# Mutating a helical minibinder against an S23 ribosomal protein

The starting design is a 93-residue minibinder that meets its target, an S23 ribosomal protein from the Parcubacteria group, with three helices.

Target sequence: MNYFTPTKAPSVLFKEKVTYTYWLKLYRKISKPERFGIGEKIDNLFLEVLELTHYGRYASLADKLPFLEQAILKIDRIKFFSEIAWENKLIITGQHAEFIEKLEEIGRELGGWKKGILNKNSHP

Starting binder: DLERKLEMYLLYVQEQLRMAERVARRAAGEPPGGEDDEAAAEDEAHLEMLIEERPDLRGKKTPRDRIEILLAQAEKFAKKAEATERRIERARQ

Backbone model:
């Protein structure tokens, strides 16, 4: 057993935590009216992604899929609201570009995890 | 969608190049004529955030260092834009 060999599934949660830390830097800079609106919406969605990914690690094989599917959908919703924030100049292009790249990486990792579960779980 | 992503990449490239030009002009002693102080402050805040995210960039504070960082970001995202353009072209065929 490799003491320091991470698996792909646990590494997505790590990437989510790193990306959430980046998001907090953006969130703090959004002006207060929009911070309590769209900023809070993005923040809540991101916290839900973290929670769903965390519970997905401990769920039975049969139950992992719903957690991962919901996390993937919420990543897409975060991207959508980030685009709206960008279009309304609440975040600048560089901030939005970097955030989207990080979110897409998370989405790919969650998608890969889901695909792996579908290959193992032949009983839908 | 791909067109929206391409727009984002191209705008970011343009912004990095504009910021690099501003850094160069200020290093040469030119005043920031014709540009909004608020926009310049936002550009500087973004550059500081970019440097803060990357430990390997810590301590790179000279005008030359800052220009190199901005040009590297422009090149990175120009390559992403080029790849996105190819995806759009394939989708249209």
């Amino acid at each position: 057993m490799n003491y320091f060999t991470p698996t792909k599934a646990p590494s997505v949660l790590f990437k989510e935590k790193v990306t959430y830390t980046y998001w907090l830097k953006l969130y703090r800079k959004i002006s207060k009216p929009e911070r309590f609106g769209i900023g809070e919406k993005i923040d809540n969605l991101f916290l839900e992604v973290l929670e769903l990914t965390h519970y997905g690690r401990y769920a039975s094989l049969a139950d992992k899929l719903p957690f991962l599917e919901q996390a993937i959908l919420k990543i897409d919703r975060i991207k959508f609201f980030s685009e709206i924030a960008w279009e309304n100049k609440l975040i600048i292009t560089g901030q939005h570009a970097e955030f989207i790249e990080k979110l897409e990486e998370i989405g790919r990792e969650l998608g890969g995890w889901k695909k792996g579960i579908l290959n193992k779980n032949s009983h839908p | 969608d791909l067109e929206r992503k391409l727009e984002m990449y191209l705008l970011y490239v343009q912004e990095q190049l504009r910021m690099a030009e501003r850094v160069a002009r200020r290093a040469a002693g030119e005043p920031p004529g014709g540009e909004d102080d608020e926009a310049a402050a936002e550009d500087e805040a973004h550059l500081e955030m970019l440097i803060e995210e990357r430990p390997d960039l810590r301590g790179k504070k000279t005008p030359r260092d800052r220009i190199e960082i901005l040009l590297a970001q422009a090149e990175k995202f120009a390559k992403k834009a080029e790849a996105t353009e190819r995806r759009i072209e394939r989708a249209r065929q």

On binder helix 1, Met8 and Leu11 rest against target Trp86, and Tyr12 lies on target Thr93 and Ala97. Helix 2 puts His46 against Ile92 in a target loop, while helix 3 brings Phe77 onto target Ala97. Binder Arg4, Lys5 and Lys80 pair with target glutamates.

All structures and outcomes here reflect how a predictive model sees the interface, and none comes from an experiment. Each design is made from and compared with the reference, meaning the best design so far. Mutations are always in the binder.

## Design 1

With R4K, E42T and F77L, predicted affinity is lower, and the model cannot place the binder confidently. In the reference, Arg4 forms salt bridges with target Glu83 and Glu87. Lysine keeps the charge but lacks the broad guanidinium group that may help span them. Leucine also replaces the ring on target Ala97, so the cause is unresolved. Binder Glu42 has no steady contact to lose.

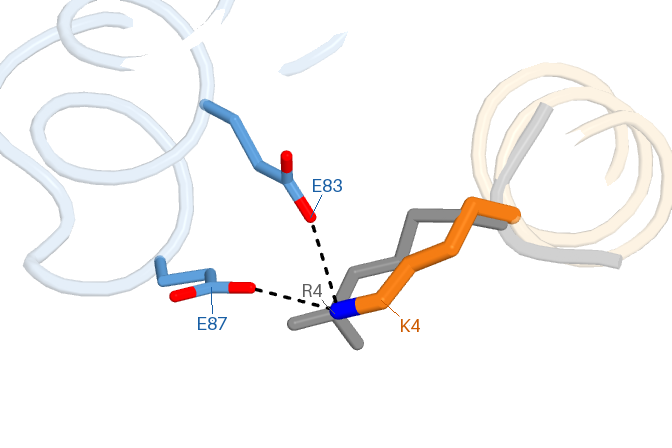
R4K beside target Glu83 and Glu87, with the old side chain gray, the new one orange and target residues blue. The close-ups each come from a single predicted structure, whose polar contacts are dashed; the text follows the consensus of the predictions, so the two can differ.

## Design 2

The combination M8I, L11Y and E15Q is disfavored by the calculation, and no reliable pose emerges. Both helix 1 residues on target Trp86 change shape, one becoming branched and the other bulkier, which may spoil their fit against the indole. Binder Glu15, which hydrogen-bonds to target Thr93, loses its charge as well.

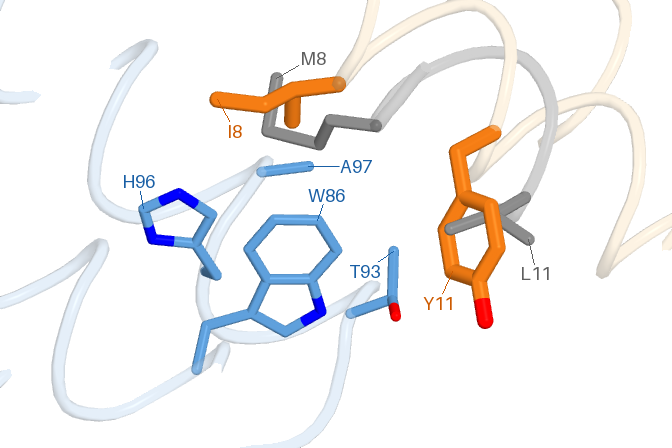
M8I and L11Y with target Trp86, Thr93, His96 and Ala97.

## Design 3

Y12L plus M49V is predicted to be deleterious, leaving the binding mode uncertain. Binder Tyr12 lies across target Thr93 and Ala97, whereas Met49 on helix 2 only grazes target Lys29 and Gln95. Losing the broad aromatic face is the likelier problem, though this pair cannot establish that.

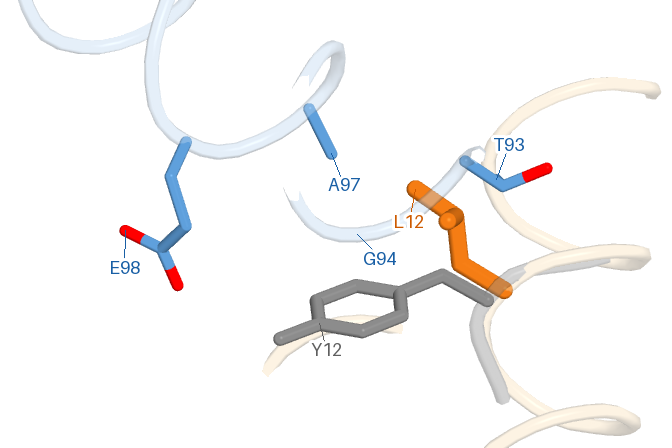
Y12L overlaid on the earlier pose, with target Thr93, Gly94, Ala97 and Glu98.

## Design 4

After M8K and K80H, predicted binding is reduced and the model settles on no clear placement. A charged lysine replaces the methionine packed on target Trp86, while a shorter, mostly neutral histidine replaces the lysine paired with target Glu101. Either could be costly.

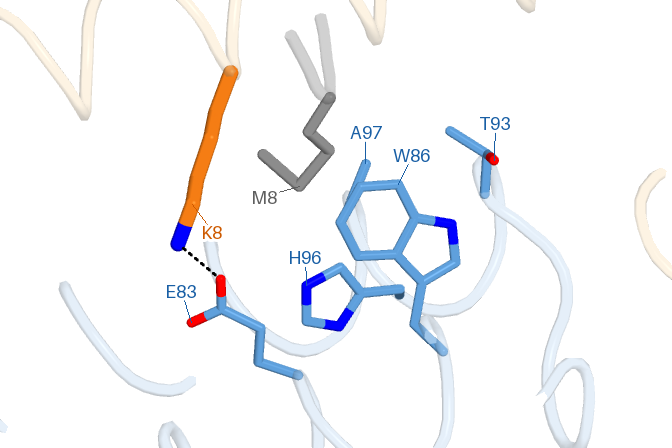
M8K with target Glu83, Trp86, Thr93, His96 and Ala97.

## Design 5

R4Q with E52D gives lower predicted affinity and no dependable pose. Glutamine cannot reproduce the salt bridges from binder Arg4 to target Glu83 and Glu87. Since binder Glu52 has no steady partner in this reference, suspicion falls mainly on the lost positive charge.

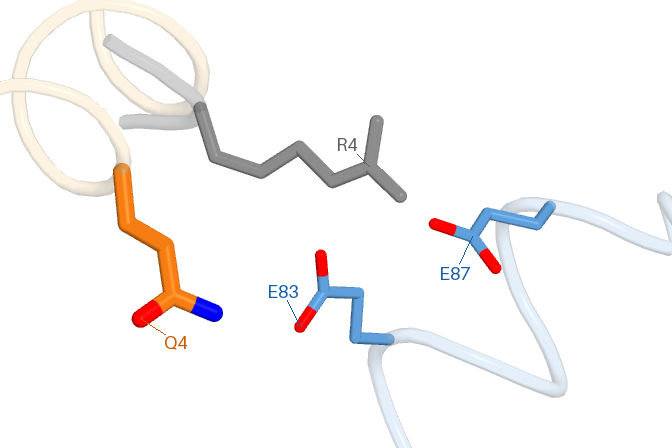
R4Q overlaid on the earlier pose, with target Glu83 and Glu87.

## Design 6

K5N and F77M together are disfavored by the calculation, with the binder's position left in doubt. Asparagine removes the charge paired with target Glu104, and methionine puts a flexible chain where a ring meets target Ala97. Their effects cannot be separated.

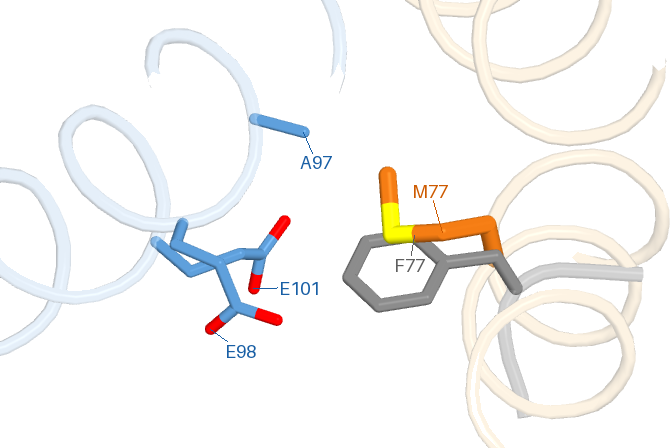
F77M overlaid on the earlier pose, with target Ala97, Glu98 and Glu101.

## Design 7

With L6R and E15H, predicted binding is improved. The mutated helix 1 sites explain little: position 6 has no steady contact before or after, and His15 only brushes target Thr93, to which Glu15 was hydrogen-bonded. Elsewhere, binder Arg4 gains packing on target Glu87, and Tyr12 now packs on and hydrogen-bonds to target Glu98. Both mutations make the binder less negative, which may suit this glutamate-rich surface. They are carried forward in the new reference.

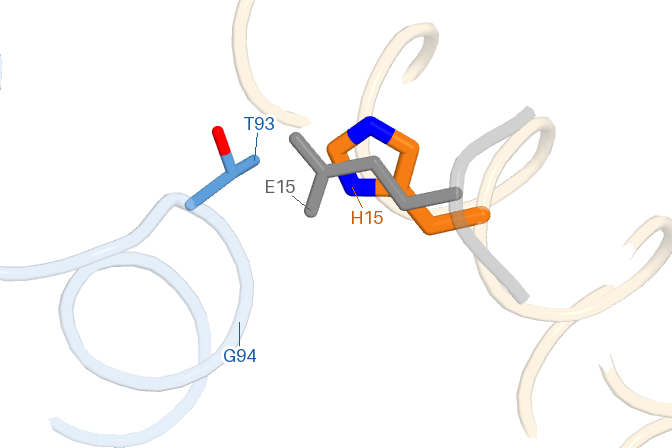
E15H beside target Thr93 and Gly94.

## Design 8

F77H with K80V is predicted to be strongly deleterious, and no confident complex results. In the current reference, binder Phe77 packs on target Glu98, and Lys80 both lies against target Glu101 and pairs with its charge. Histidine is more polar than phenylalanine, and valine has neither lysine's reach nor its charge, so helix 3 may lose its hold.

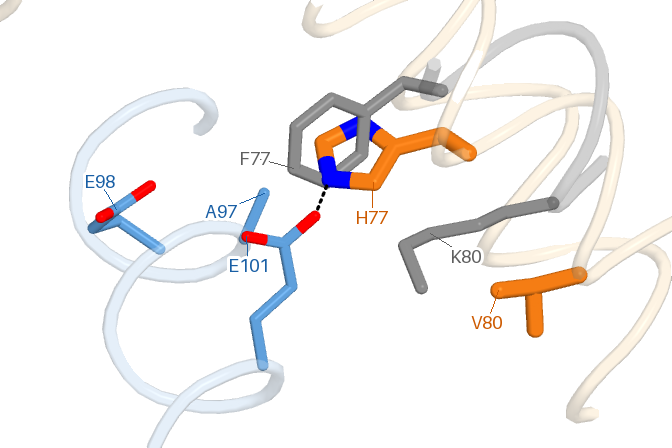
F77H and K80V with target Ala97, Glu98 and Glu101.

## Design 9

For E7Q, L50V and E53V, predicted affinity is much lower and the pose is unresolved. Binder Glu7 has no steady contact, but on helix 2, Leu50 skims target Glu98 and Glu53 packs on target Tyr22. The valines shorten both side chains and, being beta-branched, may also weaken the helix.

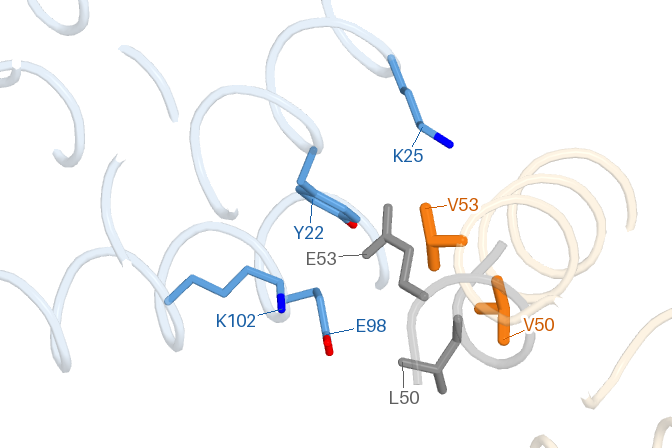
E53V and L50V with target Tyr22, Lys25, Glu98 and Lys102.

## Design 10

The pair E7R and K80Q is strongly disfavored by the calculation, which finds no trustworthy placement. Glutamine cannot keep the salt bridge from binder Lys80 to target Glu101. That seems the likelier cause, although reversing the charge at position 7 could act indirectly.

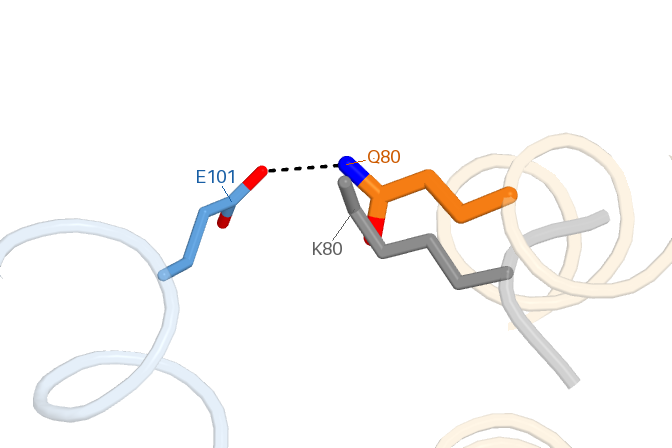
K80Q beside target Glu101.

## Design 11

With K5Q, Q16Y and M49V, predicted affinity is much higher, and the pose shifts. Binder Met49 had packed on target Tyr22, Lys25 and Leu26, whereas Val49 sits against target Ile92 and Gln95. Gln5 gives up the salt bridge to target Glu104, retaining only a glancing touch. Tyr16 lightly meets target Gly94 and Ala97, where Gln16 had no steady contact.

Binder Tyr12 gains packing on target Trp86 and His96, plus a hydrogen bond to His96. Some packing is lost: binder Arg4 on target Glu87, Met8 on target Ala97, and Tyr12 on target Gly94. The gain may come from this reseating, but no mutation can take sole credit, and M49V was also in the disfavored design 3. This becomes the reference.

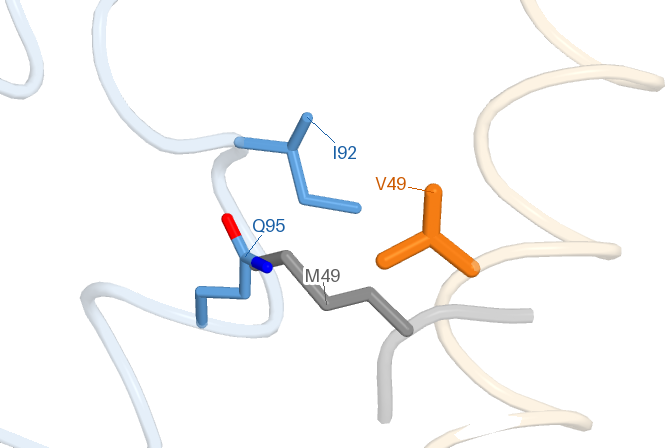
M49V with target Ile92 and Gln95, the old binder overlaid on the new pose.

## Design 12

Y12H plus K80Q leaves predicted binding greatly reduced. The binder adopts a different pose, with His12 packing on target Asp63, Pro66 and Phe67 and hydrogen-bonding to the Asp63 backbone. The smaller, more polar ring probably cannot replace tyrosine across target Trp86, Thr93, His96 and Ala97. Position 80 loses only a marginal contact with target Glu101.

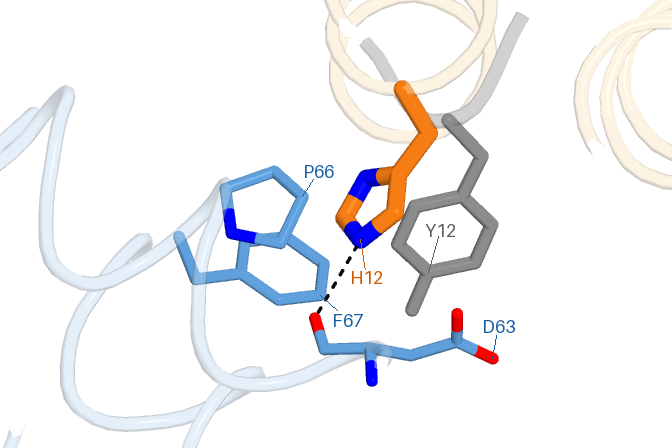
Y12H with target Asp63, Pro66 and Phe67, the old binder overlaid on the new pose.

## Design 13

The set E7S, Y12F and E68A is predicted to be deleterious. Binder Phe12 keeps the tyrosine's packing and adds target Ile100, but loses the hydrogen bond to target His96. Neither position 7 nor 68 has a steady contact before or after. Binder Tyr9 and Lys76 gain packing on target Glu104 and Glu101, respectively, while Lys80 comes near target Arg108, a possible repulsion. These mixed changes do not identify a cause.

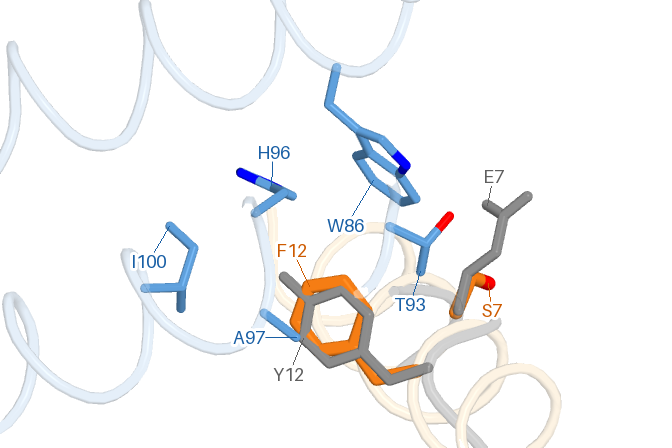
Y12F and E7S with target Trp86, Thr93, His96, Ala97 and Ile100.

## Design 14

With L11K and Y12F, predicted binding is essentially unchanged, so the reference stays. Binder Lys11 still packs on target Trp86, presumably through its methylene chain. Phe12 again exchanges the hydrogen bond to target His96 for contact with target Ile100. Binder Met8, Tyr9 and Tyr16 gain packing, while Leu50 leaves target Ile92. The hydroxyl at position 12 looks dispensable here, so its loss alone may not explain design 13.

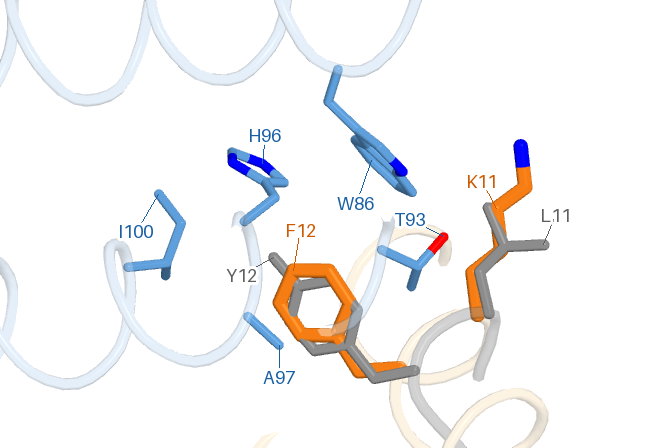
Y12F and L11K with target Trp86, Thr93, His96, Ala97 and Ile100.

## Design 15

V49G with F77Y is strongly disfavored by the calculation and yields no reliable pose. Glycine removes the side chain resting on target Ile92 and Gln95 and tends to destabilize helices. Tyrosine adds a hydroxyl to the ring packed on target Ala97 and Glu101, which may crowd that spot. Either or both could be responsible.

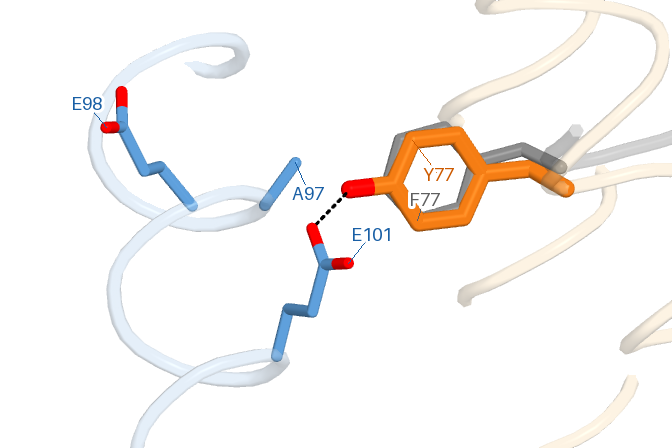
F77Y with target Ala97, Glu98 and Glu101.

## Design 16

L11K and T62D together are predicted to be neutral and are not carried forward. Binder Lys11 again preserves the packing on target Trp86, and loop position 62 has no steady contact with either side chain. Position 11 apparently tolerates a charge on a long aliphatic stem.

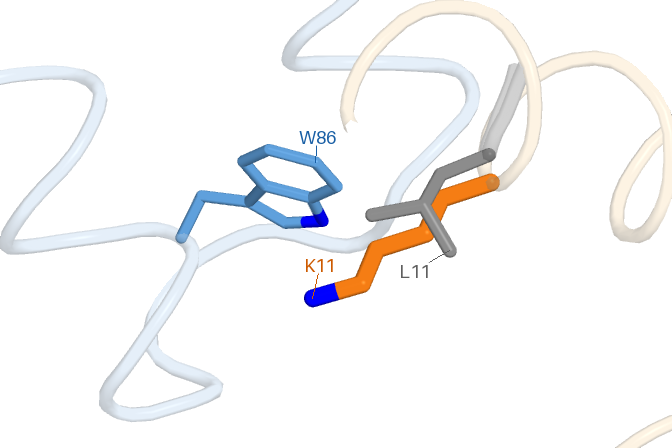
L11K beside target Trp86.

## Design 17

After E53D and F77H, predicted affinity is about the same, and the reference is retained. The shorter binder Asp53 keeps a hydrogen bond to target Gln95 but loses its packing there and the salt bridge to target Lys29. His77 only grazes target Ala97, and binder Leu50 leaves target Ile92. These contacts seem expendable in this pose. The result also points toward K80V in design 8, although the pose has shifted since.

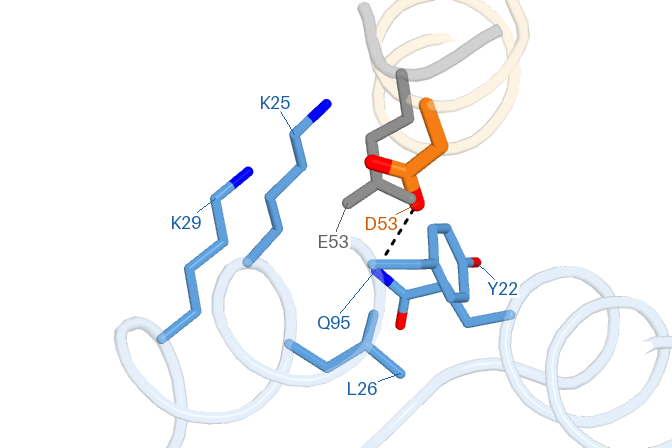
E53D with target Tyr22, Lys25, Leu26, Lys29 and Gln95.

## Design 18

With Y16A, H46D and V49P, predicted binding is sharply reduced and the binder has no confident placement. Aspartate puts a charge where binder His46 packs on hydrophobic target Ile92, and proline probably distorts helix 2 at the neighboring contact. Alanine also removes the ring that brushes target Gly94 and Ala97.

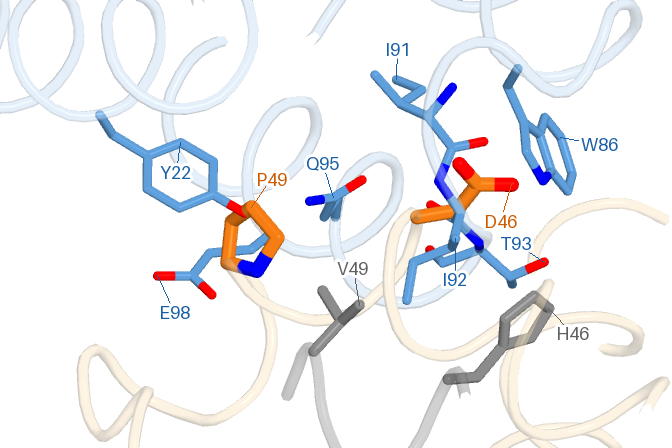
V49P and H46D overlaid on the earlier pose, with target Tyr22, Trp86, Ile91, Ile92, Thr93, Gln95 and Glu98.

## The final design and what the target wants

The best overall is design 11, carrying K5Q, L6R, E15H, Q16Y and M49V. Its interface is confidently modelled, and its predicted affinity is much higher than the starting design's.

Final binder: DLERQREMYLLYVQHYLRMAERVARRAAGEPPGGEDDEAAAEDEAHLEVLIEERPDLRGKKTPRDRIEILLAQAEKFAKKAEATERRIERARQ

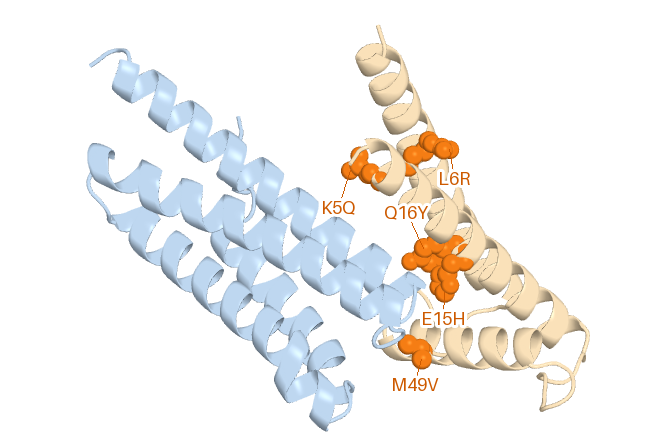
The final complex, with the target pale blue, the binder pale orange and side chains that differ from the start as orange spheres.

The predictions favor a large aromatic residue at binder position 12, covering target Trp86, Thr93, His96 and Ala97. Tyrosine fits, and phenylalanine can be tolerated. Beside it, target Trp86 takes aliphatic packing from Met8 and from leucine or lysine at 11. Binder His15 packs on target Thr93 and Gly94 and hydrogen-bonds to the Gly94 backbone. On helix 2, His46, Val49 and Leu50 gather around target Ile92, and on helix 3, Phe77 covers target Ala97 and Glu101, though histidine is tolerated in this pose.

Around that core, the favored design has complementary charges: binder Arg4 with target Glu83 and Glu87, Arg54 with target Glu98, Lys76 with target Glu101, and Glu52 and Glu53 with target Lys29. Not every salt bridge appears necessary, since those from positions 5 and 53 can be lost without a net predicted cost.

The calculations argue against leucine or histidine at 12, glycine or proline at 49, and replacing Arg4, Met8 or Lys80. Each of those changes came with other mutations, so these cautions remain inferences.